Edits to a minibinder against a DksA/TraR zinc finger protein

The target is the zinc finger DksA/TraR C4-type domain-containing protein from Candidatus Woykebacteria.

Target sequence: MEITKLEKELLSEKENLENQLSAYKREDPYASFDREPSAAVEDSVTETEGHDRIMATRLELKQRLLEVSAALNKIESGKFGFCEKCGQKIRTERLEVLPTARFCLECKGNLRH

Starting binder: NPPSTPAARYTAAYKRRRIRRHIRKSIGKPPPEFMAEVEALMPSMNDDIADEILQMIIDHVAQ

This is the structural model for those sequences.
């Protein structure tokens, strides 16, 4: 039951991320700029900075989408909520905040070295 | 450092909301000094900060 609630939240987030990725693609000023080559260097730099910001945003959304999709796959396969390193059950309270968590807190701390 | 891109802000906002919900669920009415520490960390939200706050909640409940 608790997993079913998390699954619904993950599916909603997945759809939201997919919608945002679609919207960012349409608002990319770089695509519009490429159709009309600019003669002004200052305009070219400004358009490049806008494009770089859009690309960085898209990459972060895409990474989150991959994380959400991986968590959904674990729910479907019965692997959700187990640490990928030690196999122990991840605390429920942590999964409620970070449903895409791959490691328990102890193993996450040990990954630093 | 607070997240600077729109995607980072989007993801961080979701984590802050889930953390606040968990604090309410597990502690109910947390002491002001506890919330001050939590709120100082919120602007820099990422997975590591979320885990730090989760550990603070665990430690608080254990007392």
């Amino acid at each position: 039951m608790e997993i079913t609630k998390l699954e619904k939240e993950l599916l909603s987030e997945k759809e939201n991320l997919e919608n945002q990725l679609s919207a960012y693609k349409r608002e990319d000023p770089y695509a519009s700029f490429d159709r009309e080559p600019s003669a002004a260097v200052e305009d070219s730099v400004t358009e490049t900075e806008g494009h770089d910001r859009i690309m960085a945003t898209r990459l972060e959304l895409k990474q989150r989408l991959l994380e959400v999709s991986a968590a959904l796959n674990k729910i479907e396969s019965g692997k959700f909520g187990f640490c990928e390193k030690c196999g122990q059950k991840i605390r429920t309270e942590r999964l409620e905040v970070l449903p895409t968590a791959r490691f328990c807190l102890e193993c996450k701390g040990n990954l630093r070295h | 450092n607070p997240p600077s891109t729109p995607a980072a802000r989007y993801t961080a906002a979701y984590k802050r909301r889930r953390i606040r919900r968990h604090i309410r669920k597990s502690i109910g009415k947390p002491p002001p000094e506890f919330m001050a520490e939590v709120e100082a960390l919120m602007p820099s939200m990422n997975d590591d900060i979320a885990d730090e706050i989760l550990q603070m909640i665990i430690d608080h409940v254990a007392q």

All structures and binding effects here are computed rather than measured, so they may be mistaken.

1. Q: The starting binder is the first reference, the design to beat. Its K25, in helix 1, forms a salt bridge with target E96. Is K25→R predicted to make it stickier? A: No, the model finds it about equally sticky. R25 makes the same bridge, so the two positive side chains seem interchangeable here. The reference keeps K25.

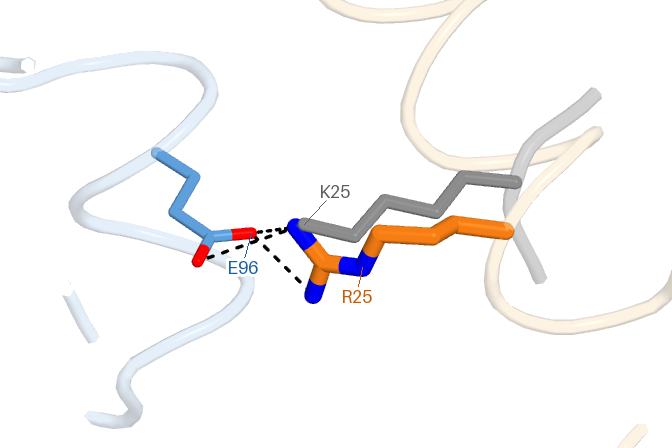
K25→R beside target E96, with the old side chain gray, the new one orange and target residues blue. Here and below, any dashes link polar atoms that lie close in one sampled model; the text goes by what most predictions agree on, which may be fewer bonds.

2. Q: In binder helix 3, D47 grazes target L98 and K108, while D51 forms salt bridges with target R94 and K108 and rests against L105. Does D47→A/D51→S help the binder stick? A: No, predicted binding is far worse. The variant cannot be placed reliably on the target. Losing the D51 bridges is a plausible cause, though neither edit is tested alone. Both are dropped.

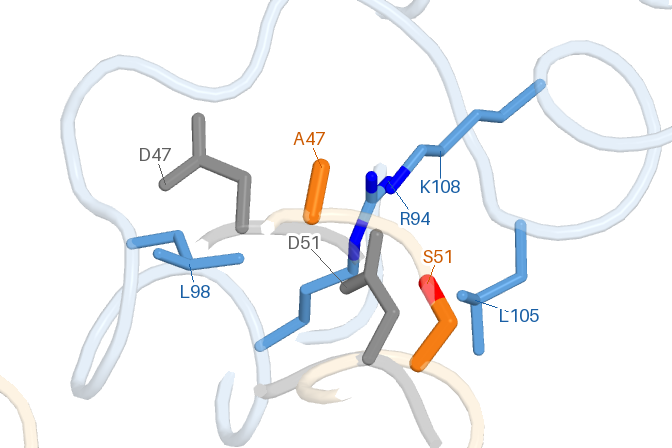
D47→A/D51→S laid onto the reference pose, with target R94, L98, L105 and K108.

3. Q: Binder R21, in helix 1, pairs with the opposite charge of target E9, and binder A50, in helix 3, sits against target L98. Would R21→K/A50→F give a better binder? A: No, a far worse one is predicted, with no dependable bound arrangement. Lysine preserves the charge, so suspicion falls on a bulky ring crowding the space alanine occupied, but this variant cannot separate the two. The reference stands.

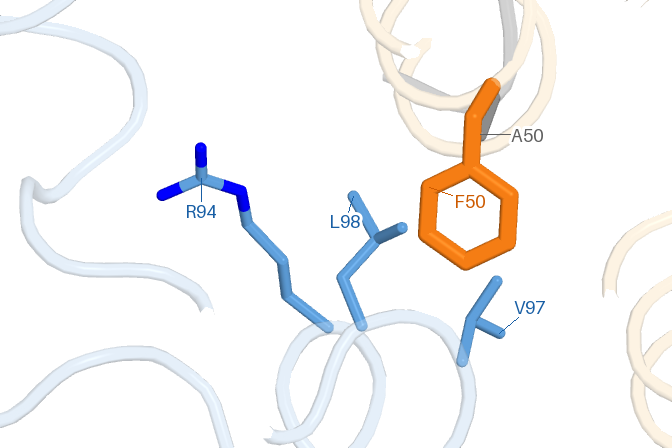
A50→F laid onto the reference pose, with target R94, V97 and L98.

4. Q: In binder helix 1, Y10 hydrogen-bonds to target N16 and lies against N16 and L17, while binder I19 touches target V97. Binder D51 bridges to target R94 and K108. Does Y10→H/I19→F/D51→K weaken the interaction? A: Yes, the computed interaction is much weaker, and no trustworthy complex emerges. A lysine facing two positive target residues would probably be repelled, although the other edits may share the blame. None is kept.

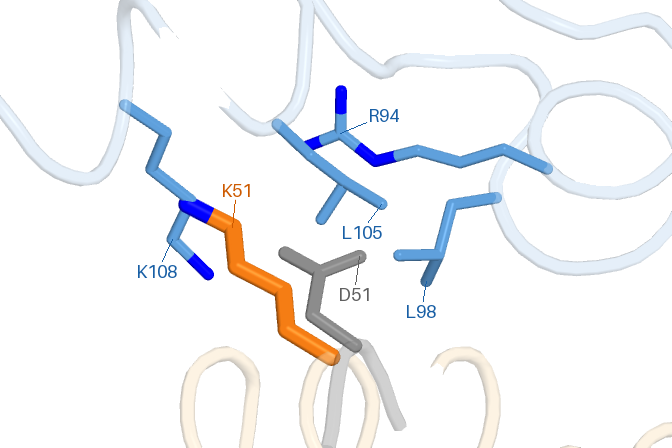
D51→K laid onto the reference pose, with target R94, L98, L105 and K108.

5. Q: Binder L54, in helix 3, nestles against target R94 and V97. Does L54→I make the binder stickier? A: Yes, it is predicted to be stickier. I54 keeps both contacts and also reaches target E93. Isoleucine is the same size as leucine but branches nearer the backbone, a shape that seems to fit this target helix better. This variant becomes the reference.

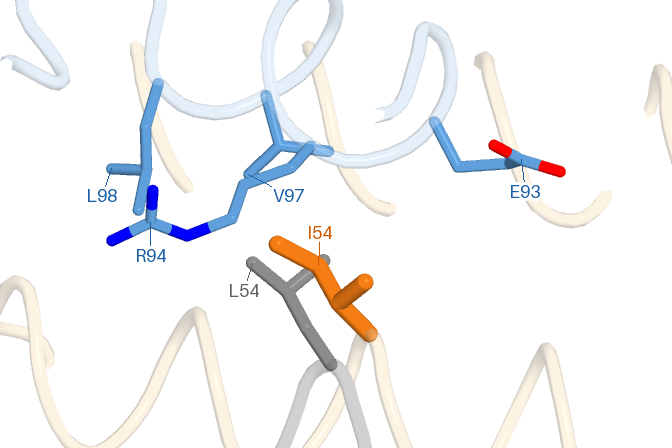
L54→I with target E93, R94, V97 and L98.

6. Q: Binder I19, in helix 1, makes a hydrophobic contact with target V97. Does I19→F alone improve binding? A: No, modelled binding gets worse. F19 still meets target V97 and gains no other partner. The contacts do not explain the loss, though a flat ring may fit less snugly against valine. I19 stays.

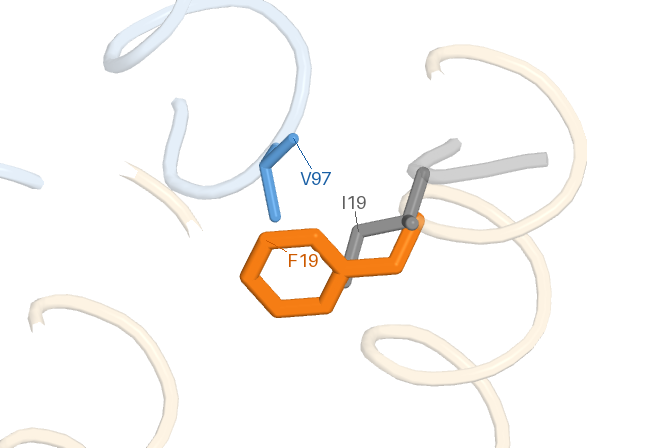
I19→F beside target V97.

7. Q: Binder Y14, in helix 1, leans on target E13. Would ordering Y14→L give a better binder? A: Yes, a far better one by prediction. L14 still touches target E13, and binder R18 gains a salt bridge to that same glutamate. The smaller side chain may leave room for the two charges to meet, which would mean the edit works through a neighbour. The reference now carries L14 and I54.

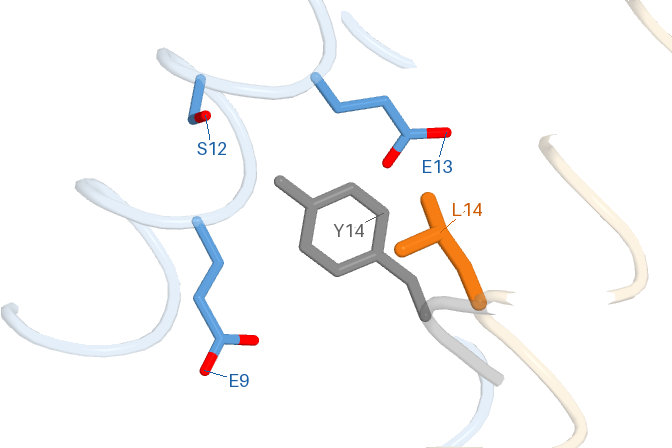
Y14→L with target E9, S12 and E13.

8. Q: Binder L14 now lies against target E13. Does L14→F weaken the interaction? A: Yes, the predicted interaction weakens. F14 also touches target E13, so the contacts alone give no reason. Both phenylalanine and tyrosine trail leucine, which suggests the trouble is the aromatic ring and not simply tyrosine's hydroxyl. L14 is retained.

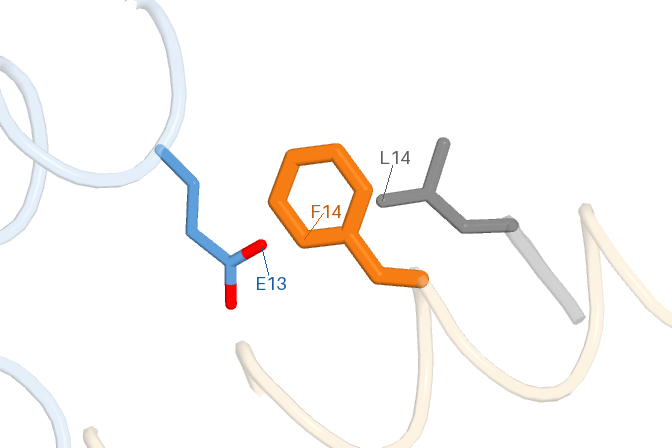
L14→F beside target E13.

9. Q: Binder I54, in helix 3, fits against target E93, R94 and V97. Does I54→K make the binder stickier? A: No, it is computed to be far less sticky, and its position on the target becomes uncertain. Leucine and isoleucine both offer a nonpolar surface, whereas lysine probably forces a charge into a packed site beside positive target R94. The reference keeps I54.

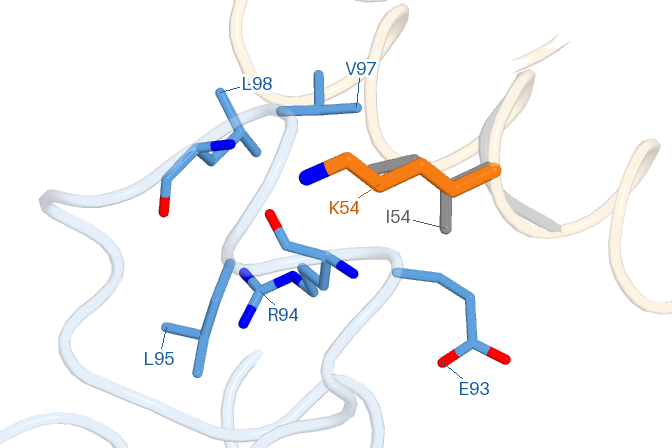
I54→K laid onto the reference pose, with target E93, R94, L95, V97 and L98.

10. Q: In binder helix 1, T11 touches target R64, while H22 touches target E93 and hydrogen-bonds to E96. Does T11→Y/H22→L make the binder stick better? A: Yes, predicted binding improves. Y11 keeps the contact with target R64 and both touches and hydrogen-bonds to target E13. L22 stays against target E93 but gives up the bond to E96. Binder Y10 and L14 lose their packing against target N16 and E13, respectively. Tyrosine's reach or leucine's nonpolar surface could explain the gain, and both edits enter the reference.

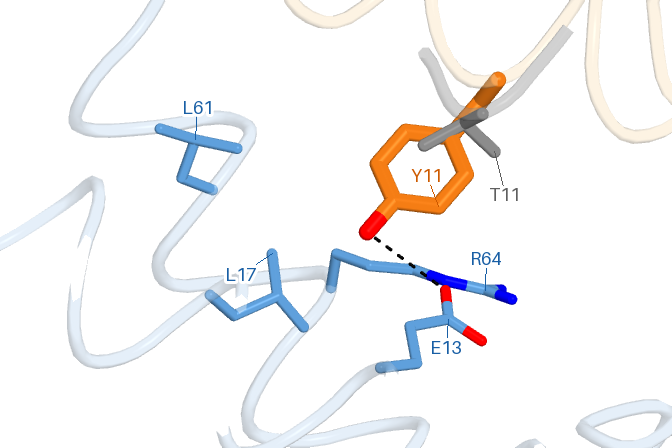
T11→Y with target E13, L17, L61 and R64.

11. Q: In binder helix 1, A7 contacts target E60 and L61, and Y11 spans target E13 and R64. Would A7→N/Y11→Q yield a better binder? A: No, a roughly equivalent one is expected. N7 keeps only target L61. Q11 no longer packs against target E13, but hydrogen-bonds to both E13 and R64 and still lies along R64. The added polar bonding may offset the lost packing. Neither edit is carried forward.

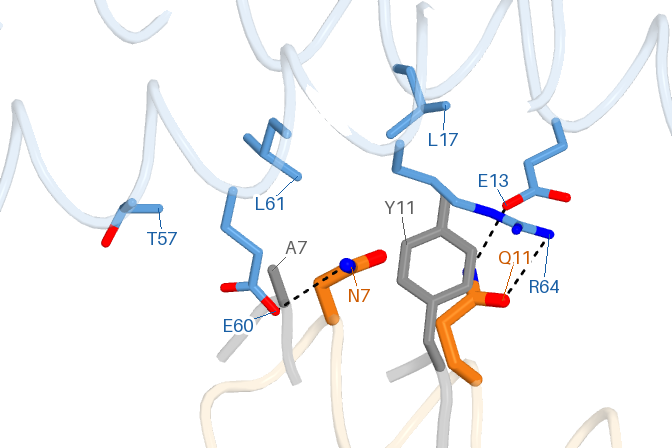
A7→N/Y11→Q with target E13, L17, T57, E60, L61 and R64.

12. Q: Binder S26, in helix 1, has no consistent partner on the target. Does S26→L weaken the interaction? A: No, the modelled interaction is essentially unaffected. L26 only brushes target E93, so the position is probably too peripheral for a larger nonpolar group to matter. S26 remains.

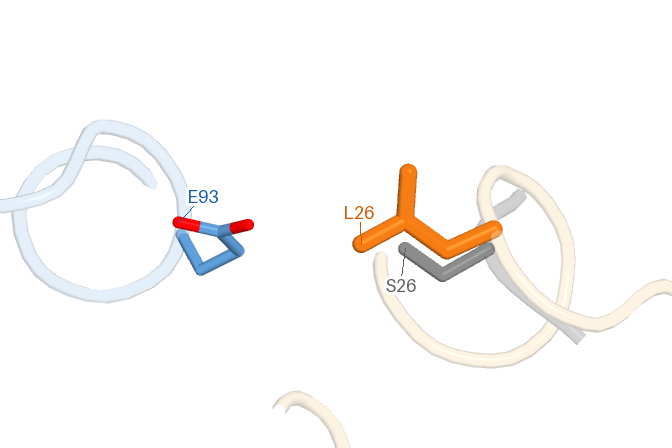
S26→L beside target E93.

13. Q: Binder K25, in helix 1, still forms its salt bridge with target E96. Does K25→E make the binder stickier? A: No, it is about equally sticky in the prediction. E25 replaces the bridge with two negative charges close together. Since lysine, arginine and glutamate all fare alike, this pairing probably contributes little, perhaps because water screens it. The reference is unchanged.

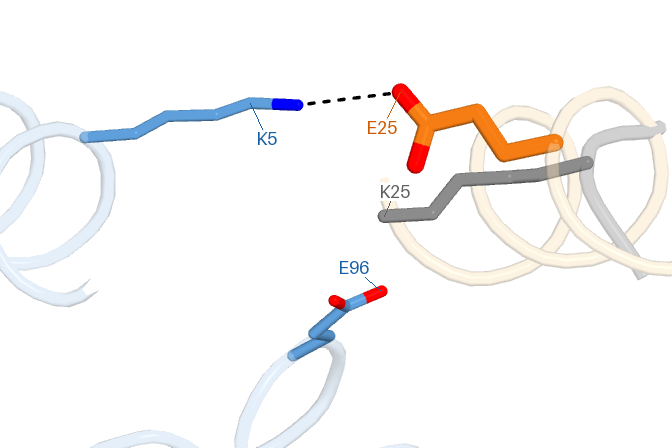
K25→E with target K5 and E96.

14. Q: Binder L22, in helix 1, rests on target E93. Does L22→R improve binding? A: No, computed binding stays roughly where it was. R22 touches target E93, E96 and V97 and forms a salt bridge with E96. Binder I54 also gains target L98, and binder R21 is no longer close to positive target K5. The extra contacts bring no clear benefit, possibly because immobilizing arginine and stripping away its water has a cost. L22 stays.

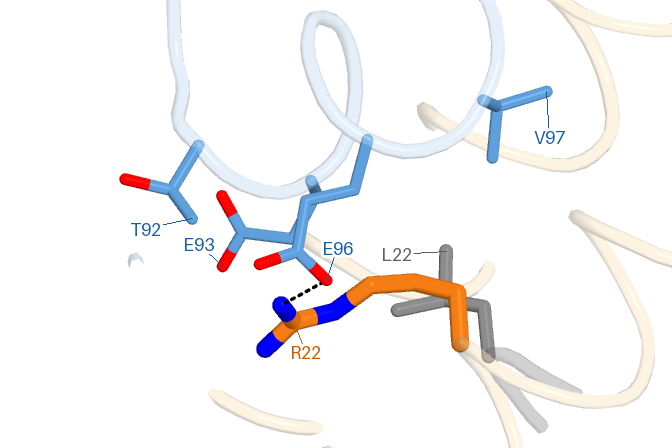
L22→R with target T92, E93, E96 and V97.

15. Q: In binder helix 1, Y10 now only skims target N16, and K15 lies against target L98. In binder helix 3, D47 has glancing contact with target L98 and K108. Would ordering Y10→Q/K15→L/D47→E give a better binder? A: Yes, the prediction is a better binder. Q10 hydrogen-bonds to target Q20, L15 lightly meets target V97 and L98, and E47 settles against target L98 despite the like charge of target E67 nearby. Binder R18 gains a hydrogen bond to the backbone of target V97, binder L22 also reaches V97, and binder Y11 loses target E13. A closer fit around target V97 and L98 may be responsible, but no single edit can be credited. All three join the reference.

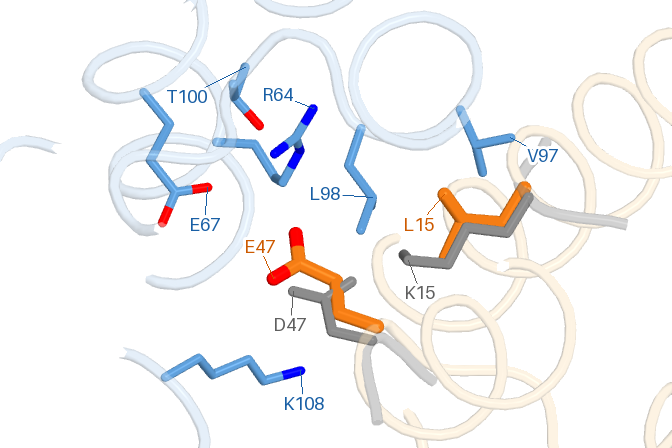
K15→L/D47→E with target R64, E67, V97, L98, T100 and K108.

16. Q: Binder R21, in helix 1, bridges to target E9 while sitting near positive target K5. Does R21→K weaken the interaction? A: No, the predicted interaction hardly changes. K21 has the same two neighbours, while packing against target E60 passes from binder A7 to binder T5. Either positive side chain appears to serve. That points toward A50→F as the problem in variant 3, although the surrounding sequence has since changed. R21 is kept.

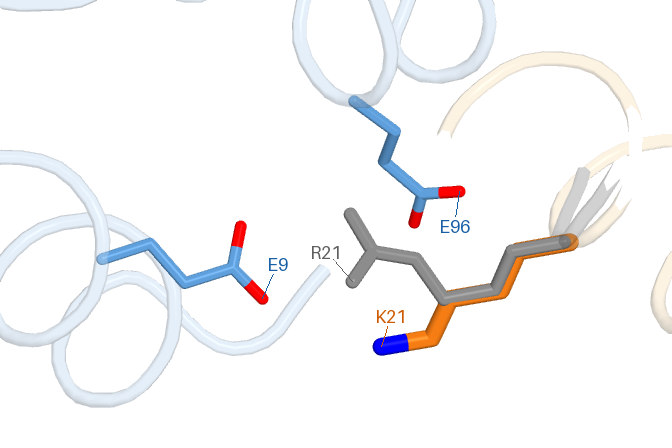
R21→K with target E9 and E96.

The best design overall carries Y10→Q/T11→Y/Y14→L/K15→L/H22→L/D47→E/L54→I. It is predicted to bind far better than the start, and its interface is modelled with confidence.

Final binder: NPPSTPAARQYAALLRRRIRRLIRKSIGKPPPEFMAEVEALMPSMNEDIADEIIQMIIDHVAQ

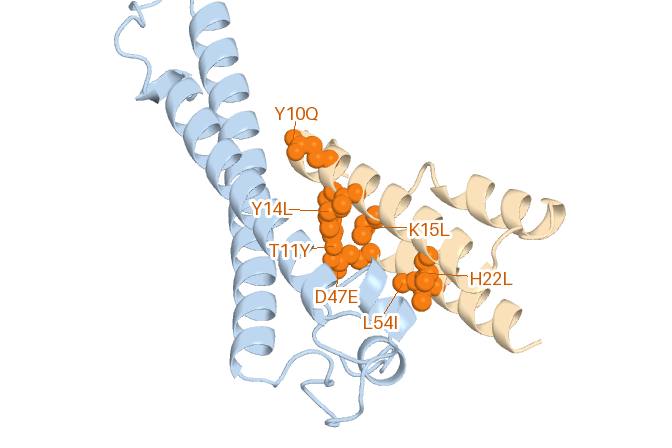
The whole final complex, with the target pale blue, the binder pale orange and side chains that differ from the start as orange spheres.

The predictions favor a binder that covers the target's E93, R94, V97 and L98 with aliphatic side chains and matches the charges on either side. At binder position 54, isoleucine does better than leucine, and at 19 it does better than phenylalanine. Leucine and arginine serve about equally at 22. On one side of this patch, binder D51 pairs with target R94 and K108 and seems worth keeping negative, though it is only ever changed alongside other residues. On the other, binder R18 links target E9, E13 and the V97 backbone. R18 itself is never varied, but its bridge to E13 arrives with leucine at binder position 14, the largest predicted gain.

Binder Q10, Y11, L15, L22 and E47 are favored as members of combined edits, with their separate contributions unknown. Binder positions 25 and 26 tolerate the changes tried, and 21 accepts either lysine or arginine. The predictions argue against aromatic rings at binder positions 14 and 19, against lysine at 54 and, less certainly, against bulk at 50 or losing the negative charge at 51.